# Substitutions in an antibody Fv designed against ABRACL

The target is the Costars family protein ABRACL from Xenopus laevis.

Target sequence: MNVDHEVNLLVGEIRRLGSKGNDGKFSVKFGVLFSDDKCANLFEALVGTLKAAKKRKIITYQGELLLQGVHDNVDIVLLQD

The site considered here spans helices and loops and mixes hydrophobic side chains with polar and acidic ones. All structures and outcomes below are computed predictions rather than measurements.

Starting design: VH: QVQLVQSGAEVKKPGSSVKVSCKASGYTSDDDIFSWVRQAPGQGLEWMGRIIDILDLINYAQKFQGRVTITADKSTSTAYMELSSLRSEDTAVYYCARDEITGRFSIIMAYWGQGTTVTVSS VL: QSVLTQPPSASGTPGQRVTISCSGSSSNIGSNLVNWYQQLPGTAPKLLIYDNKKRHRGVPDRFSGSKSGTSASLAISGLQSEDEADYYCAARDSSLSAEVFGGGIKLTVL

The predicted pose of the binder on its target:
Amino acid sequence: MNVDHEVNLLVGEIRRLGSKGNDGKFSVKFGVLFSDDKCANLFEALVGTLKAAKKRKIITYQGELLLQGVHDNVDIVLLQD
Amino acid sequence: QVQLVQSGAEVKKPGSSVKVSCKASGYTSDDDIFSWVRQAPGQGLEWMGRIIDILDLINYAQKFQGRVTITADKSTSTAYMELSSLRSEDTAVYYCARDEITGRFSIIMAYWGQGTTVTVSS
Amino acid sequence: QSVLTQPPSASGTPGQRVTISCSGSSSNIGSNLVNWYQQLPGTAPKLLIYDNKKRHRGVPDRFSGSKSGTSASLAISGLQSEDEADYYCAARDSSLSAEVFGGGIKLTVL
Repeated sequence: MNVDHEVNLLVGEIRRLGSKGNDGKFSVKFGVLFSDDKCANLFEALVGTLKAAKKRKIITYQGELLLQGVHDNVDIVLLQD
Repeated sequence: QVQLVQSGAEVKKPGSSVKVSCKASGYTSDDDIFSWVRQAPGQGLEWMGRIIDILDLINYAQKFQGRVTITADKSTSTAYMELSSLRSEDTAVYYCARDEITGRFSIIMAYWGQGTTVTVSS
Repeated sequence: QSVLTQPPSASGTPGQRVTISCSGSSSNIGSNLVNWYQQLPGTAPKLLIYDNKKRHRGVPDRFSGSKSGTSASLAISGLQSEDEADYYCAARDSSLSAEVFGGGIKLTVL
């Protein structure tokens, strides 16, 4: 697993699956990212990829733990232009 | 070696309650997540509910809402399922499962107990 | 009635490849990951495949899973007599906020 590579791919997927809000930033619901077939094939450990991207301030989302069926409506927000 | 050992078979009268226990051993995770699934004779699997102890969350299938209570005791790694107002159609094998969180944030029923037969008859 | 639809039975001969289907909707298979459970006669279910295609530990690589749209498949290559069992697909259903199962398919090895 290459976390740096997966973080770069994640940025692209948030732009593909998400939408630009009034603040000019792309965001996508966790549930949409989770359920997407392409993302399922691209990311070996989505948990690690999201945590690394958040730590690097490439994305943000509320909370420390995301779970299917609990956090589907949490916004994953892209912080880079 | 993960093992789930459930309490023994029960014979109950209509209108009564049953409480089944499920003790997990050989696996020490901070994430105590348990599901309960039943299987009526000759029928398929039916999910009843899940407790996610670390989040203090309990989720019941709508069919059982109001009749089922799922609890867990973290100190003993034991889950409990109590089903009230029993009817003959509640006759089934009741399974517990120890759930795991995958690298995709999904929750899977990874390890299963041996099942507890509950017979409801007059 | 099960929320996910599976044929009631399938059969094959030793060494053959068999495919077991599962059909759902956008609220379950279409938007969530699919798991497969094997239930040998008289025993508890056992997790076989999770997250559409990943094999649980100890599961031989002759078992494989896939998903397309609102349908999922379990394939068993090199069929063996010990594969005779009931097979259940499962997924979360977002509209029901619950785990849902197929009705199960009885695989007979002839």

Residues are numbered sequentially along each chain, and binder residues are labelled heavy or light.

## 1. Light K53L

Light Lys53 lies in CDR-L2, and its contacts are unknown because the starting design cannot be placed reliably on the target. The variant ranks slightly worse and is dropped. Its placement is also uncertain, so contacts cannot explain the result.

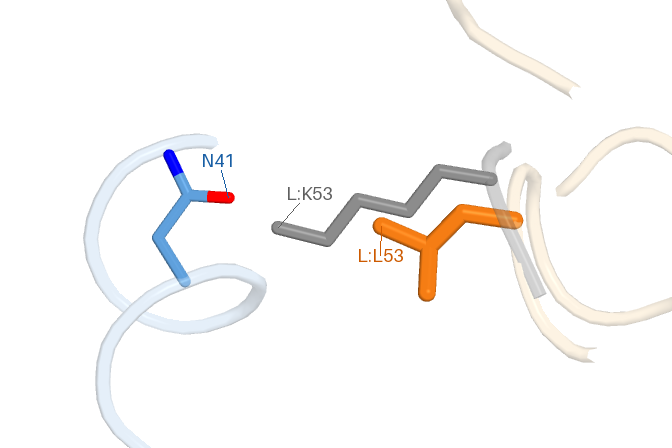
Light K53L near target Asn41, with the old side chain gray, the new one orange and the target residue blue. In every panel, a dashed line is a polar contact in that particular model; the description keeps to bonds found in a majority of the models.

## 2. Heavy R104F, heavy S106V and light K53S

Heavy Arg104 and Ser106 in CDR-H3 become hydrophobic, and light Lys53 becomes small and neutral; none has known contacts. The ranking is about the same. No dependable binding mode emerges, and the starting design stays.

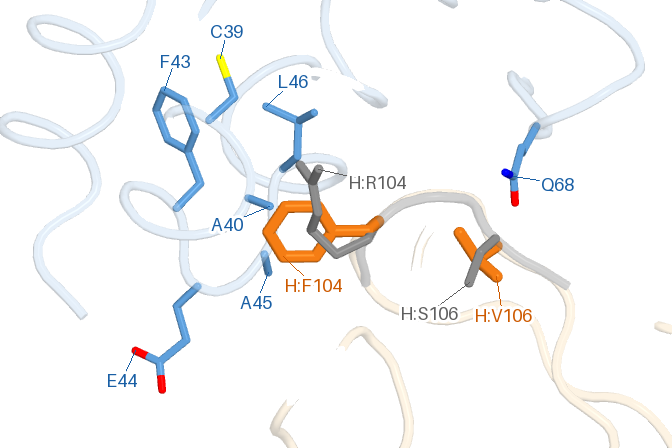
Heavy R104F and S106V with target Cys39, Ala40, Phe43, Leu46 and Gln68.

## 3. Light S31L

Leucine replaces light Ser31, a CDR-L1 residue with no established partner. The substitution is expected to make little difference and is not kept. The added hydrophobic surface leaves the complex unresolved.

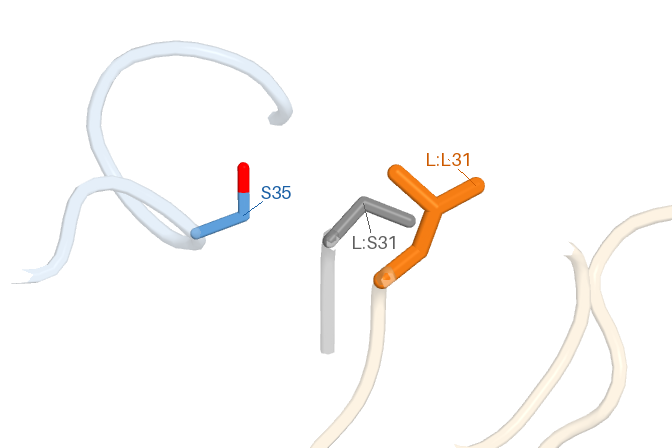
Light S31L near target Ser35.

## 4. Light N32L

Neighbouring light Asn32, also without assignable contacts, trades its amide for a similarly sized hydrocarbon. The variant ranks about level with the start and is set aside. Its position on the target remains doubtful.

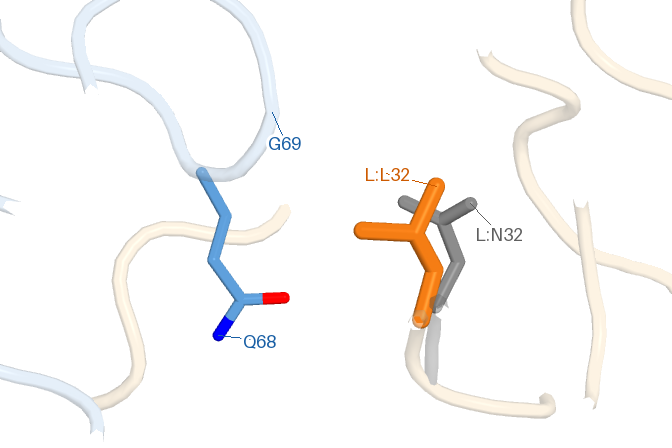
Light N32L with target Gln68 and Gly69, the old binder superimposed on the new pose.

## 5. Heavy G103I

Heavy Gly103 in CDR-H3, whose contacts are unknown, gains a branched side chain. The ranking hardly moves, and glycine stays. Isoleucine generally restricts backbone motion, but no clear binding mode follows here.

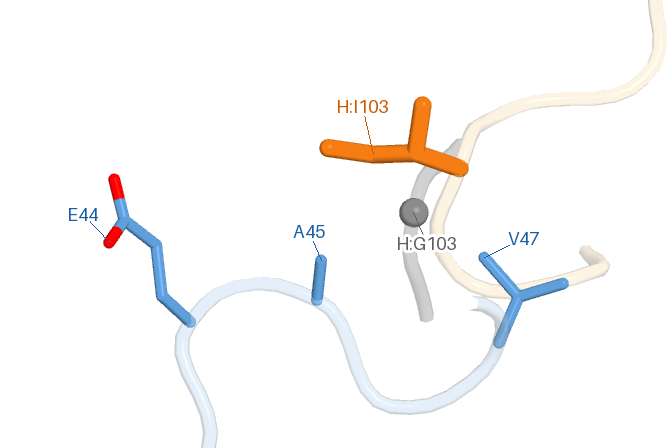
Heavy G103I with target Glu44, Ala45 and Val47.

## 6. Light N32T, L33V and R92T

Light Asn32 and Leu33 in CDR-L1 and Arg92 in CDR-L3, all without established contacts, receive short, branched side chains. Together they are expected neither to help nor to hurt appreciably. The interface is still undefined, and none is retained.

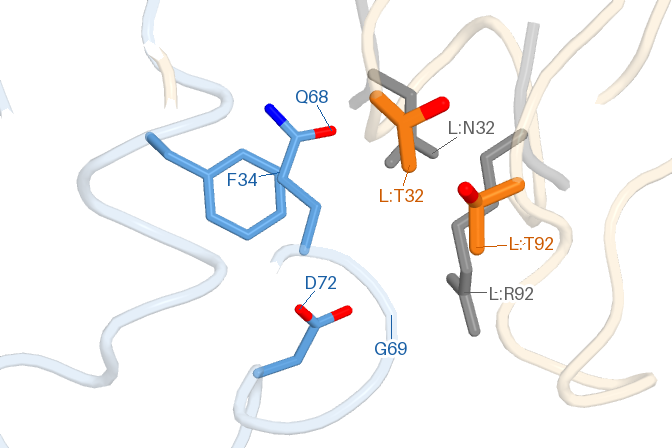
Light R92T and N32T with target Phe34, Gln68, Gly69 and Asp72.

## 7. Heavy R104Y

Heavy Arg104, with no known partner, exchanges its flexible, charged side chain for a phenol. This variant ranks far better and becomes the best design so far.

The complex is now well defined. Heavy Tyr104 rests against target Phe34, Ala40 and Leu46 and hydrogen-bonds to the backbone of Cys39 and Ala40. Tyrosine probably suits this hydrophobic patch because it can also satisfy the polar backbone alongside. Phenylalanine brings no such gain in variant 2, which suggests a role for the hydroxyl, although the other substitutions there cloud the comparison.

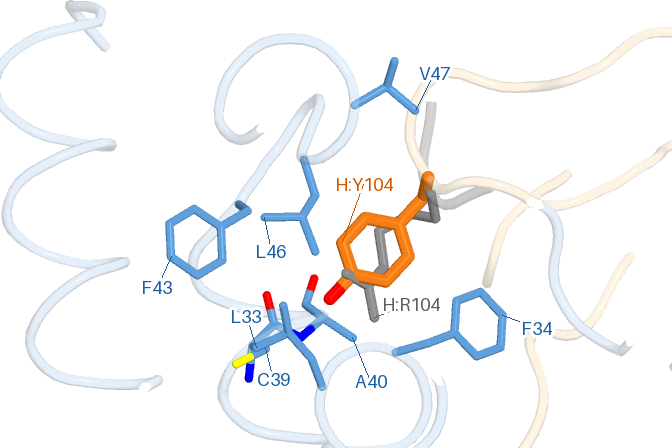
Heavy R104Y with target Phe34, Cys39, Ala40, Phe43 and Leu46.

## 8. Heavy G103L, light S31R and light R92Y

Heavy Gly103 forms backbone-to-backbone hydrogen bonds with target Leu46 and Val47. Light Ser31 grazes target Phe34 and Ser35, and light Arg92 lies against target Gln68. Replacing all three is expected to help slightly, and the set is carried forward.

Heavy Leu103 keeps the backbone bonds and meets target Ala45. Light Arg31 makes a backbone hydrogen bond with target Ser35, light Tyr92 covers target Gln68 and Gly69, and heavy Tyr104 adds packing against target Cys39. A somewhat broader interface may explain the gain, but no single substitution can be credited.

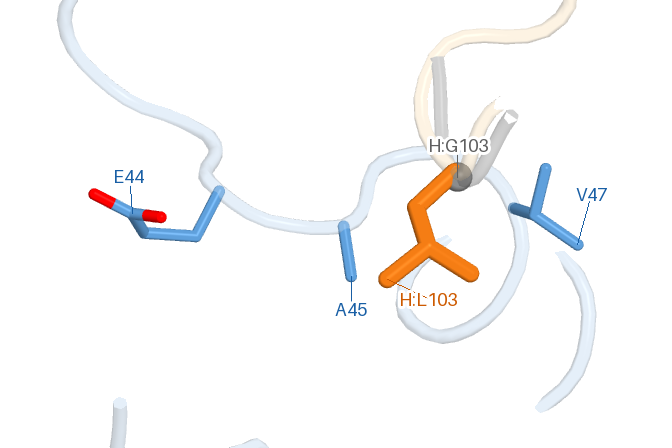
Heavy G103L with target Glu44, Ala45 and Val47.

## 9. Heavy L57M, heavy Y104V and light R31H

Heavy Leu57 in CDR-H2 touches target Val70, heavy Tyr104 occupies the patch around target Phe34, and light Arg31 bonds to target Ser35. The combination ranks worse and is discarded.

Heavy Met57 still meets target Val70, while light His31 contacts target Gly31 and Ser35 and hydrogen-bonds to Asp72. Heavy Val104 retains only target Leu46. Losing the ring and its hydrogen bonds plausibly outweighs new heavy-chain packing against target Leu65, though the substitutions are not tested separately.

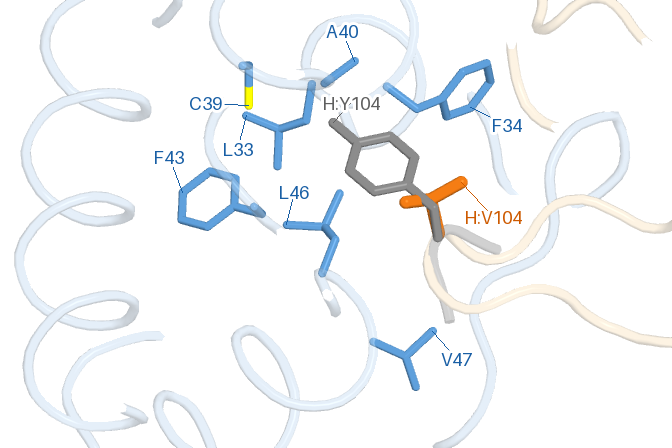
Heavy Y104V with target Phe34, Cys39, Ala40, Phe43 and Leu46.

## 10. Heavy E100D, L103D and Y104R

In CDR-H3, heavy Glu100 has no stable contact, heavy Leu103 lies along target Ala45 to Val47, and heavy Tyr104 engages target Phe34, Cys39, Ala40 and Leu46. These substitutions are expected to hurt slightly and are not adopted.

Heavy Asp100 remains unengaged. Heavy Asp103 loses the backbone bonds but touches target Val47 and forms a salt bridge with Lys51, while heavy Arg104 only brushes target Val47, Leu66 and Leu67. The salt bridge and new light-chain contacts with target Gln68 may partly offset the missing tyrosine.

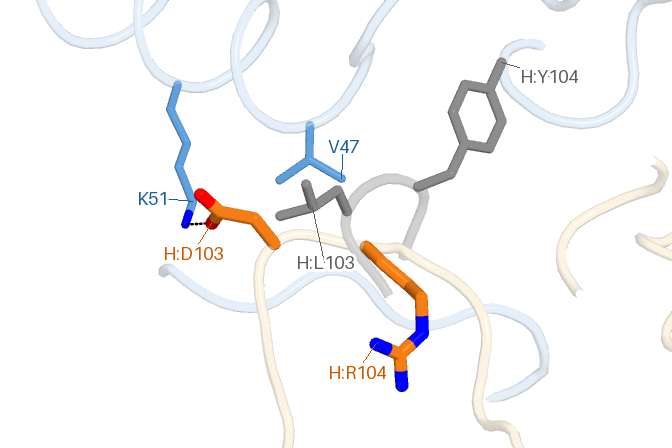
Heavy Y104R and L103D with target Val47 and Lys51, the old binder superimposed on the new pose.

## 11. Light L33V

Light Leu33, which sits against target Phe34, is shortened by one carbon. The ranking is essentially unchanged, so leucine stays.

Valine only skims target Phe34 and Gln68. Heavy Tyr104 shifts a hydrogen bond from the backbone of target Cys39 to that of Phe34, and heavy Ile54 and Ile101 reach target Leu65. The leucine contact appears dispensable, or else compensated.

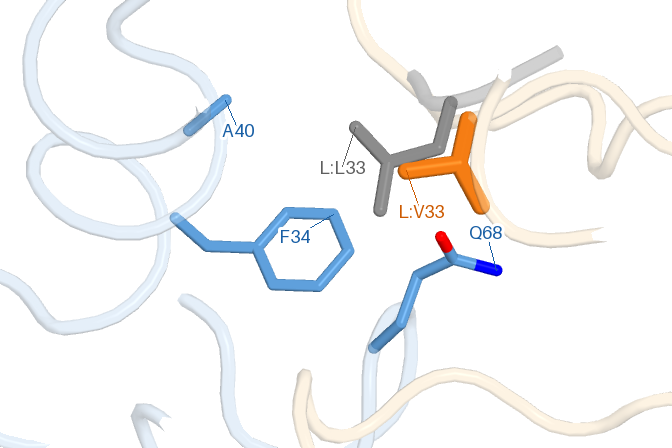
Light L33V with target Phe34, Ala40 and Gln68.

## 12. Heavy F105G

Heavy Phe105 in CDR-H3 nestles among target Phe30, Phe34, Leu46, Val47, Leu50 and Leu66, and its backbone hydrogen-bonds to that of target Gln68. With the side chain removed, the variant ranks far better and becomes the best design so far.

Heavy Gly105 keeps only the backbone bond. However, heavy Leu103 gains a backbone bond with target Gly48, and heavy Tyr104 trades packing against target Cys39 for Phe43. Glycine may relieve crowding or let the loop bend into a better fit; the contacts alone do not explain so large a gain.

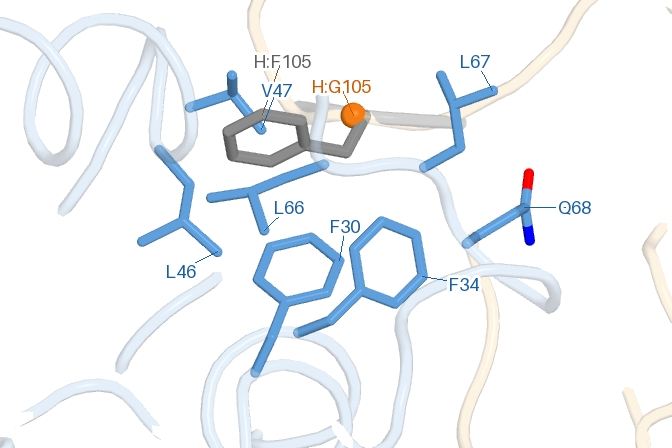
Heavy F105G with target Phe30, Phe34, Leu46, Val47, Leu66 and Gln68.

## 13. Heavy Y104W

Heavy Tyr104 contacts target Phe34, Ala40, Phe43 and Leu46 and bonds to the backbone of Cys39 and Ala40. Tryptophan is expected to hurt greatly, and tyrosine is retained.

The indole keeps those packing partners and adds target Cys39, but hydrogen-bonds to the backbone of Phe34 instead. Heavy Leu103 also loses its bond with target Gly48. The larger ring, with its differently placed donor, probably disturbs the seating of the loop.

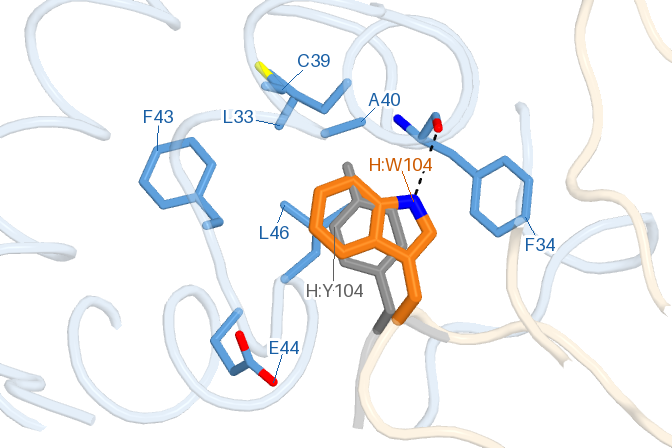
Heavy Y104W with target Phe34, Cys39, Ala40, Phe43 and Leu46.

## 14. Heavy Y104R, S106R and I107F

Heavy Tyr104 occupies the same patch, heavy Ser106 touches target Phe34, and heavy Ile107 meets target Leu67 and makes a backbone hydrogen bond with Gln68. Changing these CDR-H3 residues gives a variant that ranks far worse and is not kept.

Heavy Arg104 lies against target Ala40, Glu44 and Leu46 and bonds to the backbone of Phe34 and Phe43. Heavy Arg106 scarcely reaches target Gln68, and heavy Phe107 contacts target Leu67 and Val70 without the Gln68 bond. Backbone bonds with target Gly48 and Ser35 also disappear. These losses likely outweigh a new salt bridge between light Lys53 and target Glu44, although the cost cannot be assigned to one substitution.

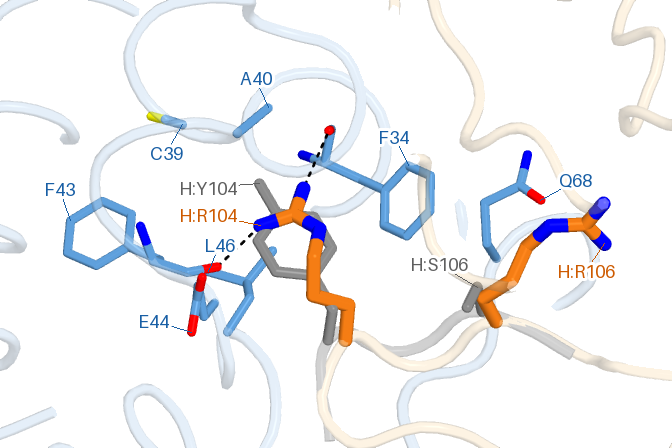
Heavy Y104R and S106R with target Phe34, Ala40, Phe43, Glu44, Leu46 and Gln68.

## Final design and target preferences

Variant 12 is the best overall and ranks far better than the start, with a confidently predicted interface. It carries heavy G103L, R104Y and F105G and light S31R and R92Y.

Final design: VH: QVQLVQSGAEVKKPGSSVKVSCKASGYTSDDDIFSWVRQAPGQGLEWMGRIIDILDLINYAQKFQGRVTITADKSTSTAYMELSSLRSEDTAVYYCARDEITLYGSIIMAYWGQGTTVTVSS VL: QSVLTQPPSASGTPGQRVTISCSGSSSNIGRNLVNWYQQLPGTAPKLLIYDNKKRHRGVPDRFSGSKSGTSASLAISGLQSEDEADYYCAAYDSSLSAEVFGGGIKLTVL

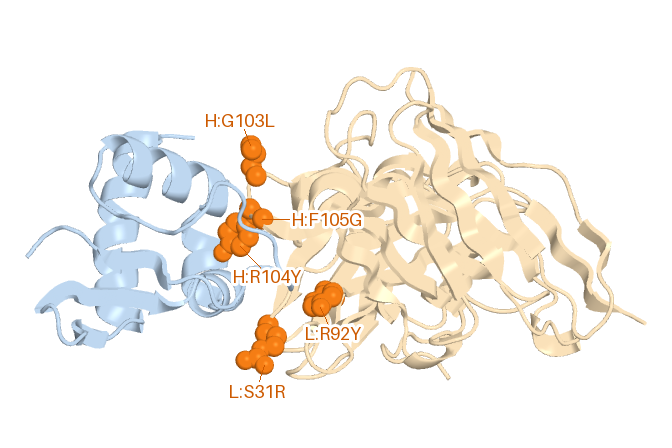
The final complex, with the target pale blue, the binder pale orange and side chains that differ from the start as orange spheres.

The predictions favor an interface carried by heavy CDR-H3. Tyrosine is preferred at heavy 104, where it covers target Phe34, Ala40, Phe43 and Leu46 while bonding to nearby backbone. Glycine is strongly preferred over phenylalanine at heavy 105. Backbone pairing runs from heavy Leu103 to target Leu46 through Gly48, and from heavy Gly105 to target Gln68.

Around this core, aliphatic heavy Leu55, Leu57, Ile101 and Ile107 cover target Leu65, Leu67 and Val70, and light Tyr92 lies over target Gln68 and Gly69. Light Arg31, Asn32, Lys54 and Lys67 make polar contacts with target Ser35, Gln68, Glu44 and Asp37, respectively, though their individual value is not established.

The predictions disfavor tryptophan at heavy 104, combinations placing valine or arginine there, and phenylalanine's bulk at heavy 105. Overall, they favor a loop that fits the hydrophobic surface and preserves its backbone hydrogen bonds over one that simply brings larger side chains.